Student: A methionine sits on a helix at this site, right beside an arginine. How does a nanobody meet it? The target is a sulfurtransferase from a Rhodospirillaceae bacterium.

Target sequence: MKSIAPAAALKLITAKTAMMIDVREADEYDYENIPGSLLQSLSFFDAELFPDLKDKTLIIMCKAGMRSAAVIKQLEEVGYSDIYNLEGGIVAWEEAKFETEGKKYEALDYQI

Starting nanobody: EVQLVESGGGLVQAGGSLRLSCVASGIIDDDYGMAWYRQPPGNERDWVATIEDGRPYYADSVKGRFTVSRDNAKNTLYLQMNSLEPEDTATYYCWDNSSKIWGQGTLVTVSS

This is the structural model for those sequences.
């Protein structure tokens, strides 16, 4: 299984030469996600319903790399080969101080 | 250093059950999750089940038959395998994502 570090992944996404797929749960994605990533939760994953992206370079990510590894194994079985696991997931992405977005950045609700 | 030791493998007839254990020696970060993989004879290692933050995930081939669970107090990952089929014959490996370590594996043989 191939892996890619956050800095290298950022270069590919910025150059629009790879697509990032977030396989976490929807509430995790809504709270904090990598800008431009597509949500395809492992809990509802179906290789037959997954878009045919075999001609693209894919970076699969989750919190820390484990759920994304499970998705990659299933995609490799159906013929994907240009596919990478984001090393350390969104945790490593944040440690590298790269941009995220989501409800995490919403203003606090102030009460009187 | 962290070590993972799988146990509970053996010979069982089709329709039978086994419970696998994976004991971790050392400190593991339960925020990172653990998984079971298996390698059938002459084949690549396949994903079986993952447990992360109390949420279990299963490969389609084992859903409804296998149950993954974790006892954090004992640093032990379990795989309850029911309704075993000959196709479940493999060496089963434990993976800890926080330490990035595999266990040595435990052999499961399901006879028809």
């Amino acid at each position: 299984m191939k892996s890619i570090a956050p800095a290298a992944a950022l270069k590919l996404i910025t150059a629009k030469t790879a697509m990032m797929i977030d396989v976490r749960e929807a509430d995790e994605y809504d709270y904090e996600n990598i800008p431009g990533s597509l949500l395809q939760s492992l809990s509802f994953f179906d290789a037959e319903l997954f878009p045919d992206l075999k001609d693209k370079t894919l970076i699969i990510m989750c919190k820390a790399g484990m759920r994304s590894a499970a998705v990659i194994k299933q995609l490799e079985e159906v013929g994907y080969s240009d596919i990478y696991n984001l090393e350390g997931g969104i945790v490593a992405w944040e440690e590298a101080k790269f941009e995220t977005e989501g409800k995490k950045y919403e203003a606090l609700d102030y009460q009187i | 250093e962290v070590q993972l030791v799988e146990s509970g493998g053996g010979l069982v007839q089709a329709g039978g059950s086994l419970r696998l254990s994976c004991v971790a020696s050392g400190i593991i970060d339960d925020d990172y999750g653990m998984a079971w993989y298996r390698q059938p004879p002459g084949n690549e290692r396949d994903w079986v089940a993952t447990i992360e933050d109390g949420r279990p995930y299963y490969a389609d081939s084992v859903k409804g038959r296998f149950t993954v669970s974790r006892d954090n107090a004992k640093n032990t990952l379990y795989l309850q395998m029911n309704s075993l089929e000959p196709e479940d014959t493999a060496t089963y490996y434990c993976w800890d994502n926080s330490s990035k370590i595999w266990g040595q594996g435990t052999l499961v043989t399901v006879s028809s």

Tutor: The structures and binding effects discussed here are all computed predictions, not measurements. That methionine, the target's Met66, lies against the binder's Thr50, Trp95 and Asn97. Its neighbour Arg67 meets the binder's Glu52 and Tyr57. Each variant is compared with the parent sequence, meaning the best design so far.

Student: What comes of changing the binder's tyrosine 57 to glutamine, in CDR2?

Tutor: It is predicted to diminish binding sharply. Tyr57 hydrogen-bonds to the target's Glu25 and Arg67 and rests against Leu42, Ser43 and Arg67. With glutamine, no reliable complex emerges, which suggests that hydrogen-bonding ability cannot substitute for the ring.

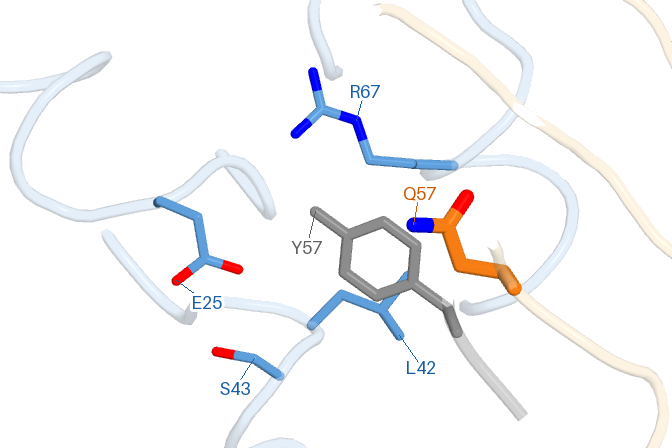
Tyrosine 57 (gray) to glutamine (orange), with target residues Glu25, Leu42, Ser43 and Arg67 in blue. Only one of the repeated predictions is pictured each time, with dashes for its possible hydrogen bonds; the discussion ignores those that don't recur across predictions.

Student: And tyrosine 32 to arginine in CDR1, with glutamate 52 to glutamine in CDR2?

Tutor: The modelled interface deteriorates greatly. In the parent sequence, Tyr32 touches target Ala64 and Glu52 forms a salt bridge with target Arg67. The variant cannot be placed with confidence. Losing the charge pair is a plausible cause, but either replacement could be responsible.

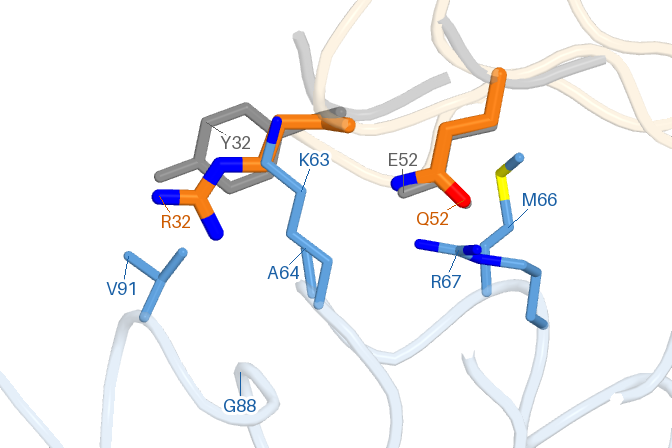
Tyrosine 32 to arginine and glutamate 52 to glutamine, overlaid on the parent's pose near target Ala64, Met66 and Arg67.

Student: In CDR3, what about asparagine 97 to isoleucine plus lysine 100 to valine?

Tutor: This is expected to be a much weaker binder. Asn97 hydrogen-bonds to the backbone of target Ala64 and leans on Met66, while the binder's Lys100 only grazes Ala64. Isoleucine's side chain cannot make that bond, which may explain why no dependable pose appears, though the replacements are not separated.

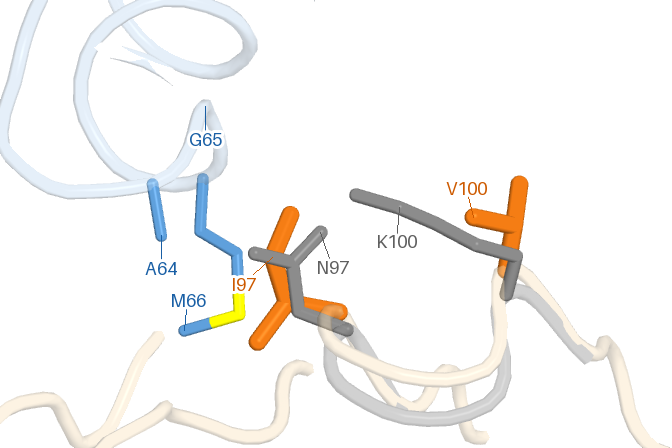
Asparagine 97 to isoleucine and lysine 100 to valine, overlaid on the parent's pose beside target Ala64, Gly65 and Met66.

Student: Staying in CDR3, tryptophan 95 to lysine?

Tutor: The modelled interaction gets far weaker. Trp95 gives target Met66 a broad aromatic surface, a good partner for a sulfur-containing side chain. Lysine is charged and flexible, presumably a poor fit there, and the variant has no convincing bound arrangement.

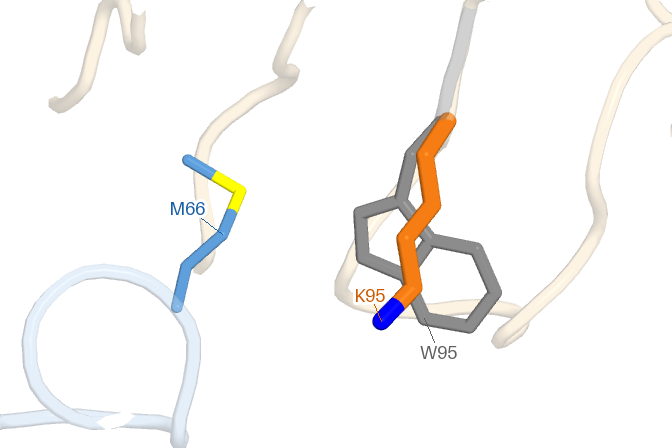
Tryptophan 95 to lysine, overlaid on the parent's pose beside target Met66.

Student: How does arginine 55 to lysine fare, in CDR2?

Tutor: Predicted binding is about unchanged, and the parent sequence stays. Arg55 forms a salt bridge with target Asp27 and lies against Glu25, whereas lysine merely brushes Glu25. Perhaps a positive charge near this acidic patch matters more than the particular bridge.

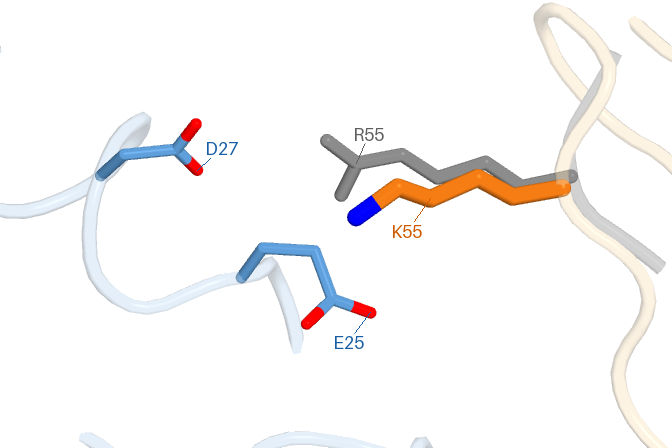
Arginine 55 to lysine, with target Glu25 and Asp27.

Student: What about tyrosine 57 to methionine?

Tutor: That is expected to reduce affinity greatly. Tyrosine's contacts around the target's Glu25, Leu42 and Arg67 give way to an uncertain placement. A flexible hydrophobic chain apparently cannot stand in for a flat ring.

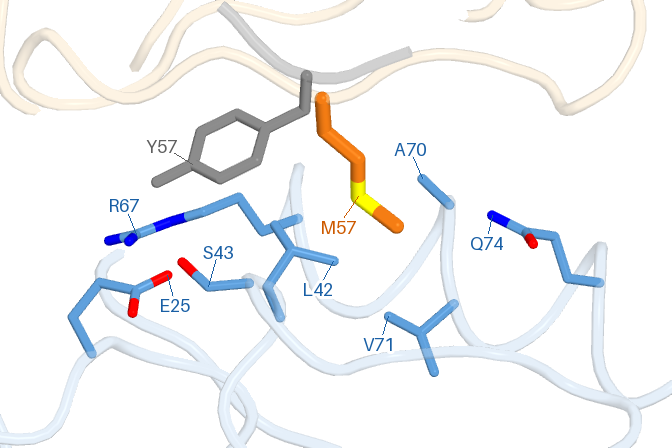
Tyrosine 57 to methionine, among target residues including Glu25, Leu42, Ser43 and Arg67.

Student: And isoleucine 51 to phenylalanine, also in CDR2?

Tutor: The modelled interface deteriorates. Ile51 hardly reaches target Met66, and phenylalanine makes no consistent contact. Elsewhere, binder Asp53 comes near the like-charged target Glu28, and binder Trp47 loses contact with target Gln74. The bulkier residue may act indirectly, by shifting the loop.

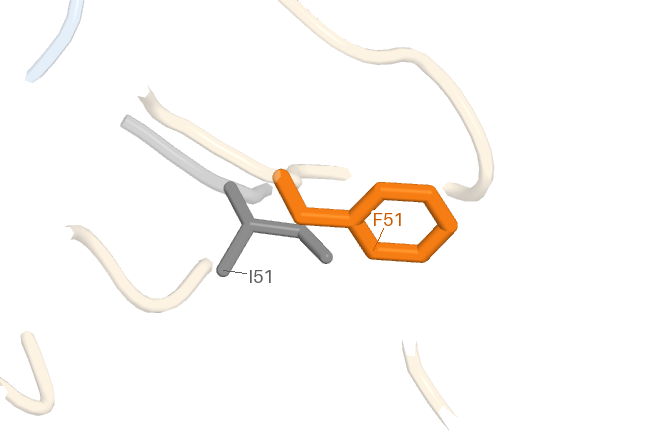
Isoleucine 51 to phenylalanine, with no target residue near enough to draw.

Student: What happens with tyrosine 57 to phenylalanine?

Tutor: This replacement is predicted to boost binding, and the variant becomes the parent sequence. The ring stays against target Arg67, giving up the hydrogen bonds and the contacts with Leu42 and Ser43. The binder's Tyr32 moves from target Ala64 to Val91, which binder Asp31 now touches too. An unfavorable pairing of binder Asp46 with target Glu77 disappears, although another arises between binder Asp29 and target Glu95. Removing the hydroxyl may let the nanobody settle into a better overall position.

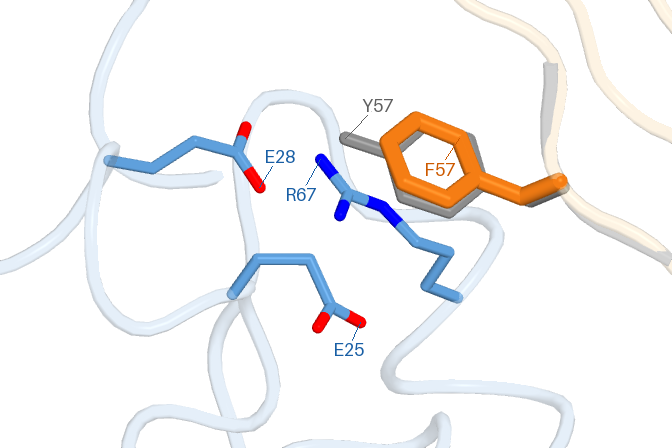
Tyrosine 57 to phenylalanine, with the earlier binder overlaid on the new pose near target Glu25, Glu28 and Arg67.

Student: From there, tyrosine 32 to histidine together with phenylalanine 57 to asparagine?

Tutor: The modelled interaction gets much weaker. In the parent sequence, Tyr32 lies against the target's Val91 and Glu95 and hydrogen-bonds to Glu95, while Phe57 covers target Arg67. With smaller polar residues at both positions, no trustworthy complex forms, and the loss cannot be assigned to either alone.

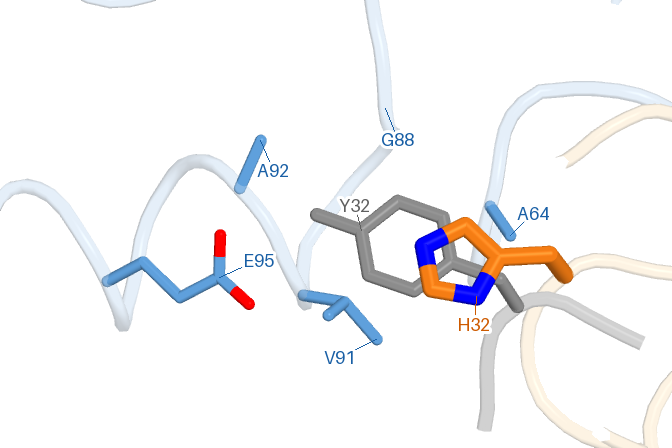
Tyrosine 32 to histidine, with target Ala64, Gly88, Val91, Ala92 and Glu95.

Student: What about tyrosine 32 to tryptophan on its own?

Tutor: It is predicted to diminish binding greatly. Tryptophan sits against the target's Ala64 and Gly88 instead of Val91 and Glu95, and the hydrogen bond goes. Binder Asp31 also leaves target Val91, and binder Asp46 again approaches target Glu77. The larger ring seems to undo much of the recent repositioning.

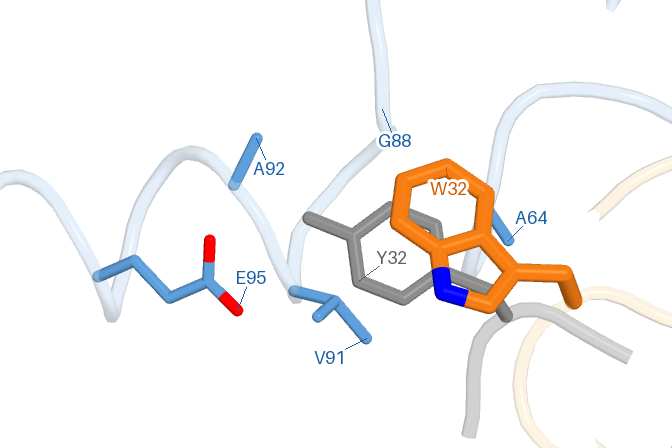
Tyrosine 32 to tryptophan, with target Ala64, Gly88, Val91 and Glu95.

Student: And phenylalanine 57 to tryptophan?

Tutor: A far weaker binder is expected. Tryptophan keeps the contact with target Arg67, adds Glu25 and Leu42, and hydrogen-bonds to Glu25 and Ser43. Yet binder Asp31 loses target Val91, and binder Tyr32 no longer rests on target Glu95. Richer local contacts may come at the expense of CDR1's fit.

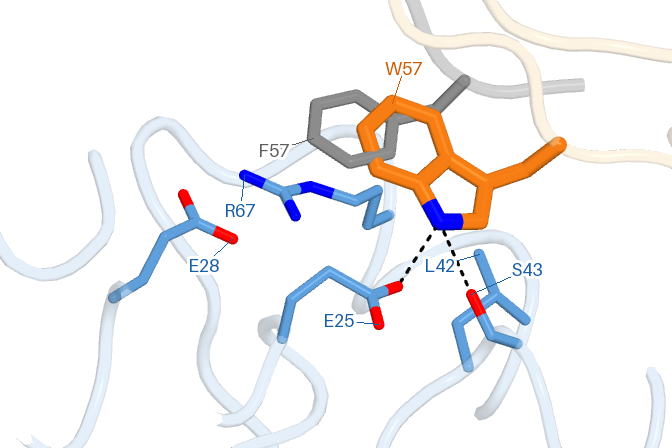
Phenylalanine 57 to tryptophan, with target Glu25, Leu42, Ser43 and Arg67.

Student: How about arginine 55 to tyrosine?

Tutor: The modelled interface deteriorates markedly. Tyrosine still touches the target's Glu25 and Glu28 and also reaches Arg67, but the salt bridge to Asp27 becomes a hydrogen bond. Binder Asp46 also loses a salt bridge with target Lys73. Since lysine is tolerated in the starting design, the missing positive charge is a reasonable suspect.

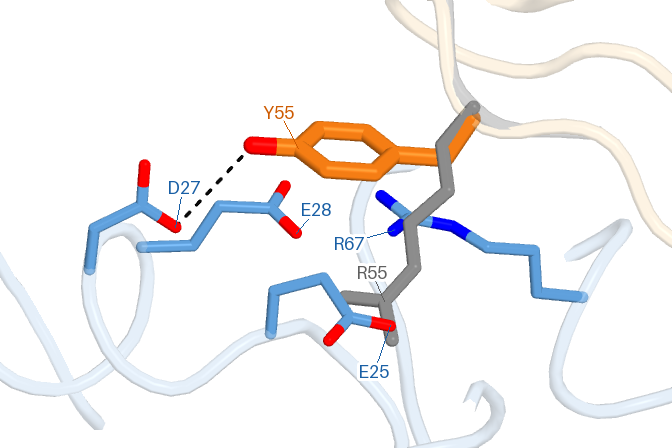
Arginine 55 to tyrosine, with the earlier binder overlaid on the new pose near target Glu25, Asp27, Glu28 and Arg67.

Student: In CDR1, what does aspartate 31 to glutamine do?

Tutor: It is expected to enhance affinity, and it joins Phe57 in the parent sequence. Glutamine keeps the contact with target Val91 but gives up aspartate's salt bridge to Lys63, which pairs with binder Asp53 instead. Binder Glu52 also ceases to sit near the like-charged target Glu28. A neutral amide may suit the nonpolar valine better, with the lysine still finding a partner.

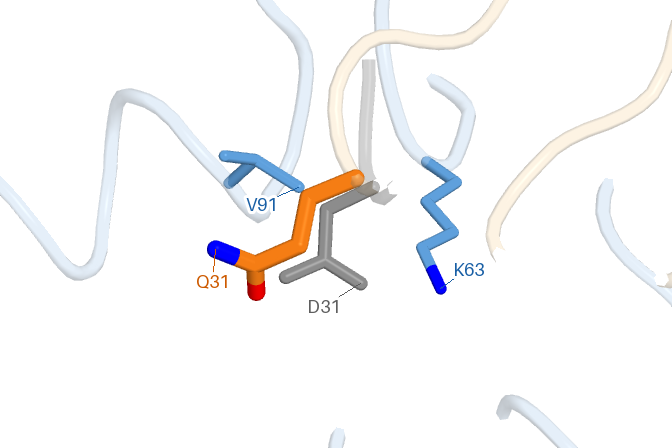
Aspartate 31 to glutamine, with target Lys63 and Val91.

Student: What of tyrosine 32 to serine with phenylalanine 57 to serine?

Tutor: Together they are predicted to diminish binding severely. Serine is probably too small to reproduce either ring's contacts, with target Val91 and Glu95 or with target Arg67. The bound position becomes uncertain, and the separate contributions are unknown.

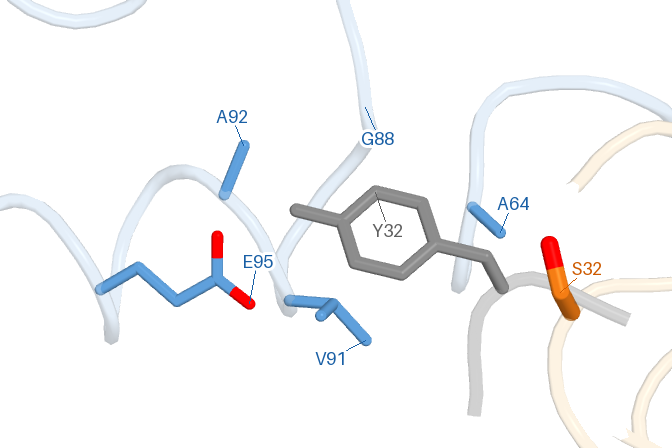
Tyrosine 32 to serine, with target Ala64, Gly88, Val91 and Glu95.

Student: And in CDR2, aspartate 53 to isoleucine with arginine 55 to leucine?

Tutor: The modelled interaction gets far weaker. Asp53 pairs with target Lys63, and Arg55 with target Asp27. Hydrophobic side chains can form neither salt bridge, and no credible pose results. This charged surface likely needs complementary charge, though the pair does not show which position matters more.

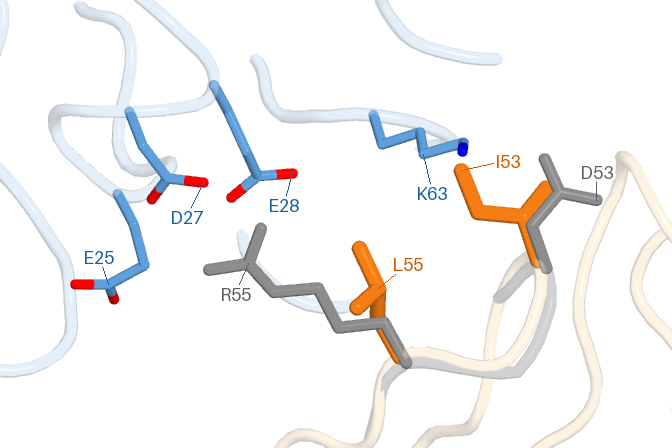
Aspartate 53 to isoleucine and arginine 55 to leucine, overlaid on the parent's pose near target Glu25, Asp27, Glu28 and Lys63.

Student: What about glutamine 31 to isoleucine?

Tutor: That variant is expected to be a weaker binder. Both side chains lie against target Val91, so the contacts do not explain the difference. A nonpolar neighbour is evidently no guarantee that a more hydrophobic residue helps.

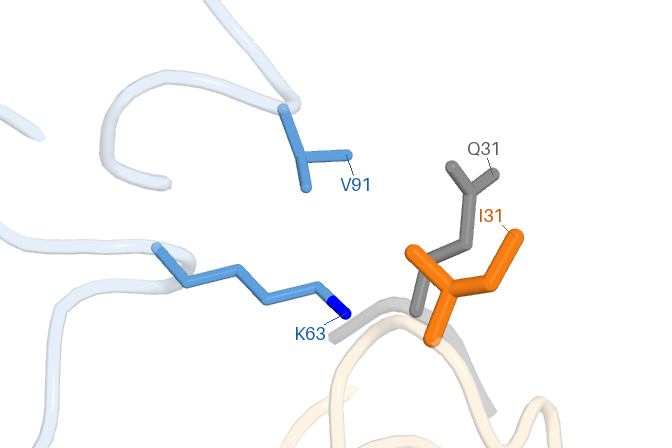
Glutamine 31 to isoleucine, with target Lys63 and Val91.

Student: Nearby in CDR1, glycine 33 to alanine?

Tutor: The modelled interface deteriorates drastically. Gly33 only skims target Met66, yet adding a methyl group leaves no reliable complex. There may be no room for it, or the loop may need a backbone shape that glycine adopts more easily.

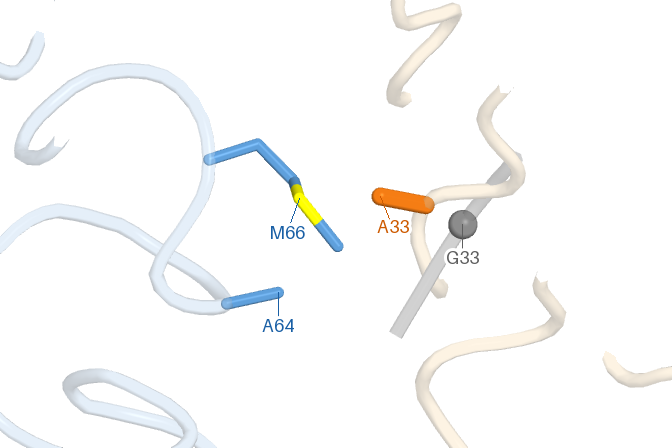
Glycine 33 to alanine, with target Ala64 and Met66.

Student: How do phenylalanine 57 to leucine and asparagine 97 to glycine fare together?

Tutor: They are expected to reduce affinity greatly. Leucine lacks the flat face that meets target Arg67, and glycine has no side chain to reach the target's Ala64 backbone or Met66. Either loss could account for the variant's uncertain placement.

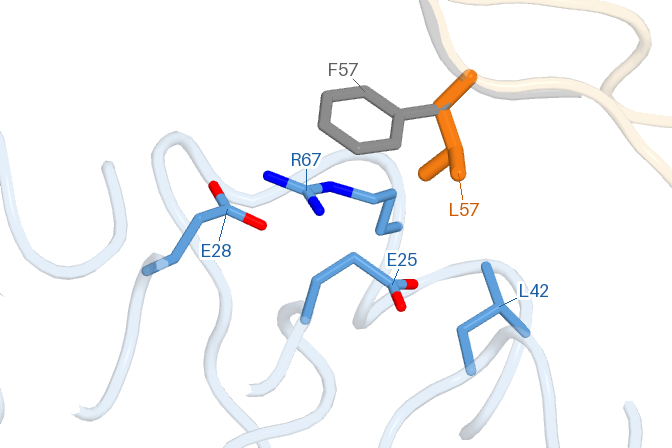
Phenylalanine 57 to leucine, overlaid on the parent's pose near target Glu25, Glu28, Leu42 and Arg67.

Student: And methionine 34 to leucine in CDR1, with threonine 50 to aspartate in CDR2?

Tutor: The modelled interface improves, and both replacements are kept. Met34 scarcely touches target Met66 and Leu34 has no stable target contact, while Asp50 lies against Met66 just as threonine does. Binder Ala35 now meets Met66 as well, and binder Asp53 nestles against target Lys63. A subtle adjustment of the loops is plausible, but neither replacement can take the credit alone.

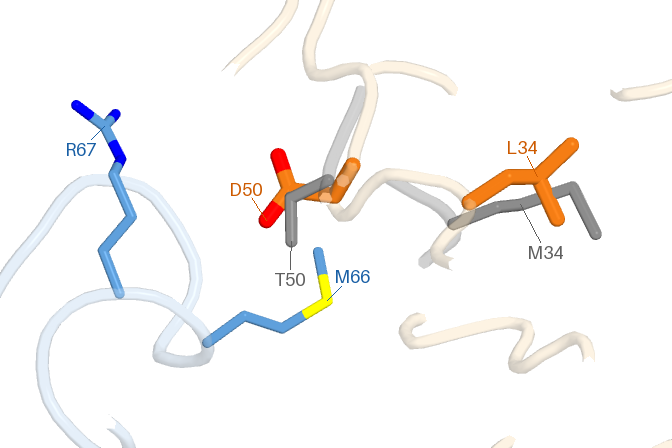
Threonine 50 to aspartate and methionine 34 to leucine, with target Met66 and Arg67.

Student: Which design comes out best overall?

Tutor: That one, carrying Gln31, Leu34, Asp50 and Phe57. It is expected to be a much stronger binder than the starting nanobody, and its interface is predicted with confidence.

Final sequence: EVQLVESGGGLVQAGGSLRLSCVASGIIDDQYGLAWYRQPPGNERDWVADIEDGRPFYADSVKGRFTVSRDNAKNTLYLQMNSLEPEDTATYYCWDNSSKIWGQGTLVTVSS

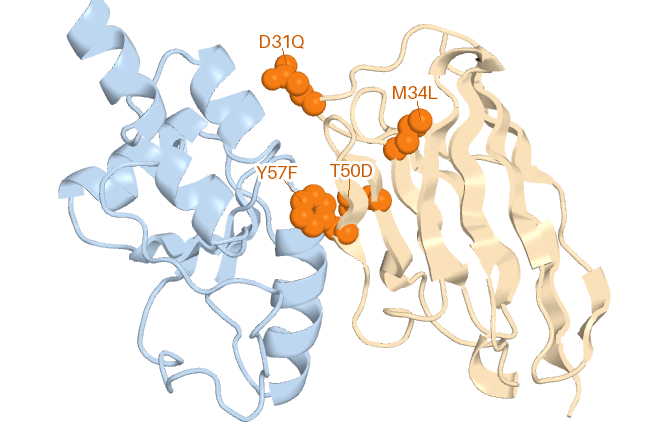
The whole final complex, with the target pale blue, the binder pale orange and side chains that differ from the start as orange spheres.

Student: So what does this target want from a binder?

Tutor: The predictions favor a close fit around the target's Met66 and Arg67. Met66 is surrounded by the binder's Ala35, Asp50, Glu52 and Asn97, whose amide also bonds to the target's Ala64 backbone. The binder's Gly33 and Trp95 are best left alone. Target Arg67 takes an acidic partner at binder position 52 and a six-membered aromatic ring at 57, preferably phenylalanine, with framework Trp47 alongside.

Around that centre, they favor glutamine at binder position 31 against target Val91, tyrosine at 32 reaching target Glu95, an acid at 53 for target Lys63, and a positive charge at 55 near target Asp27. The framework's Arg45 and Asp46 hold target Lys73.

They disfavor non-aromatic residues at 57, tryptophan at 32 or 57, extra bulk at 33 or 51, and stripping the charges from CDR2. Added contacts at one position are best avoided when they cost the fit elsewhere.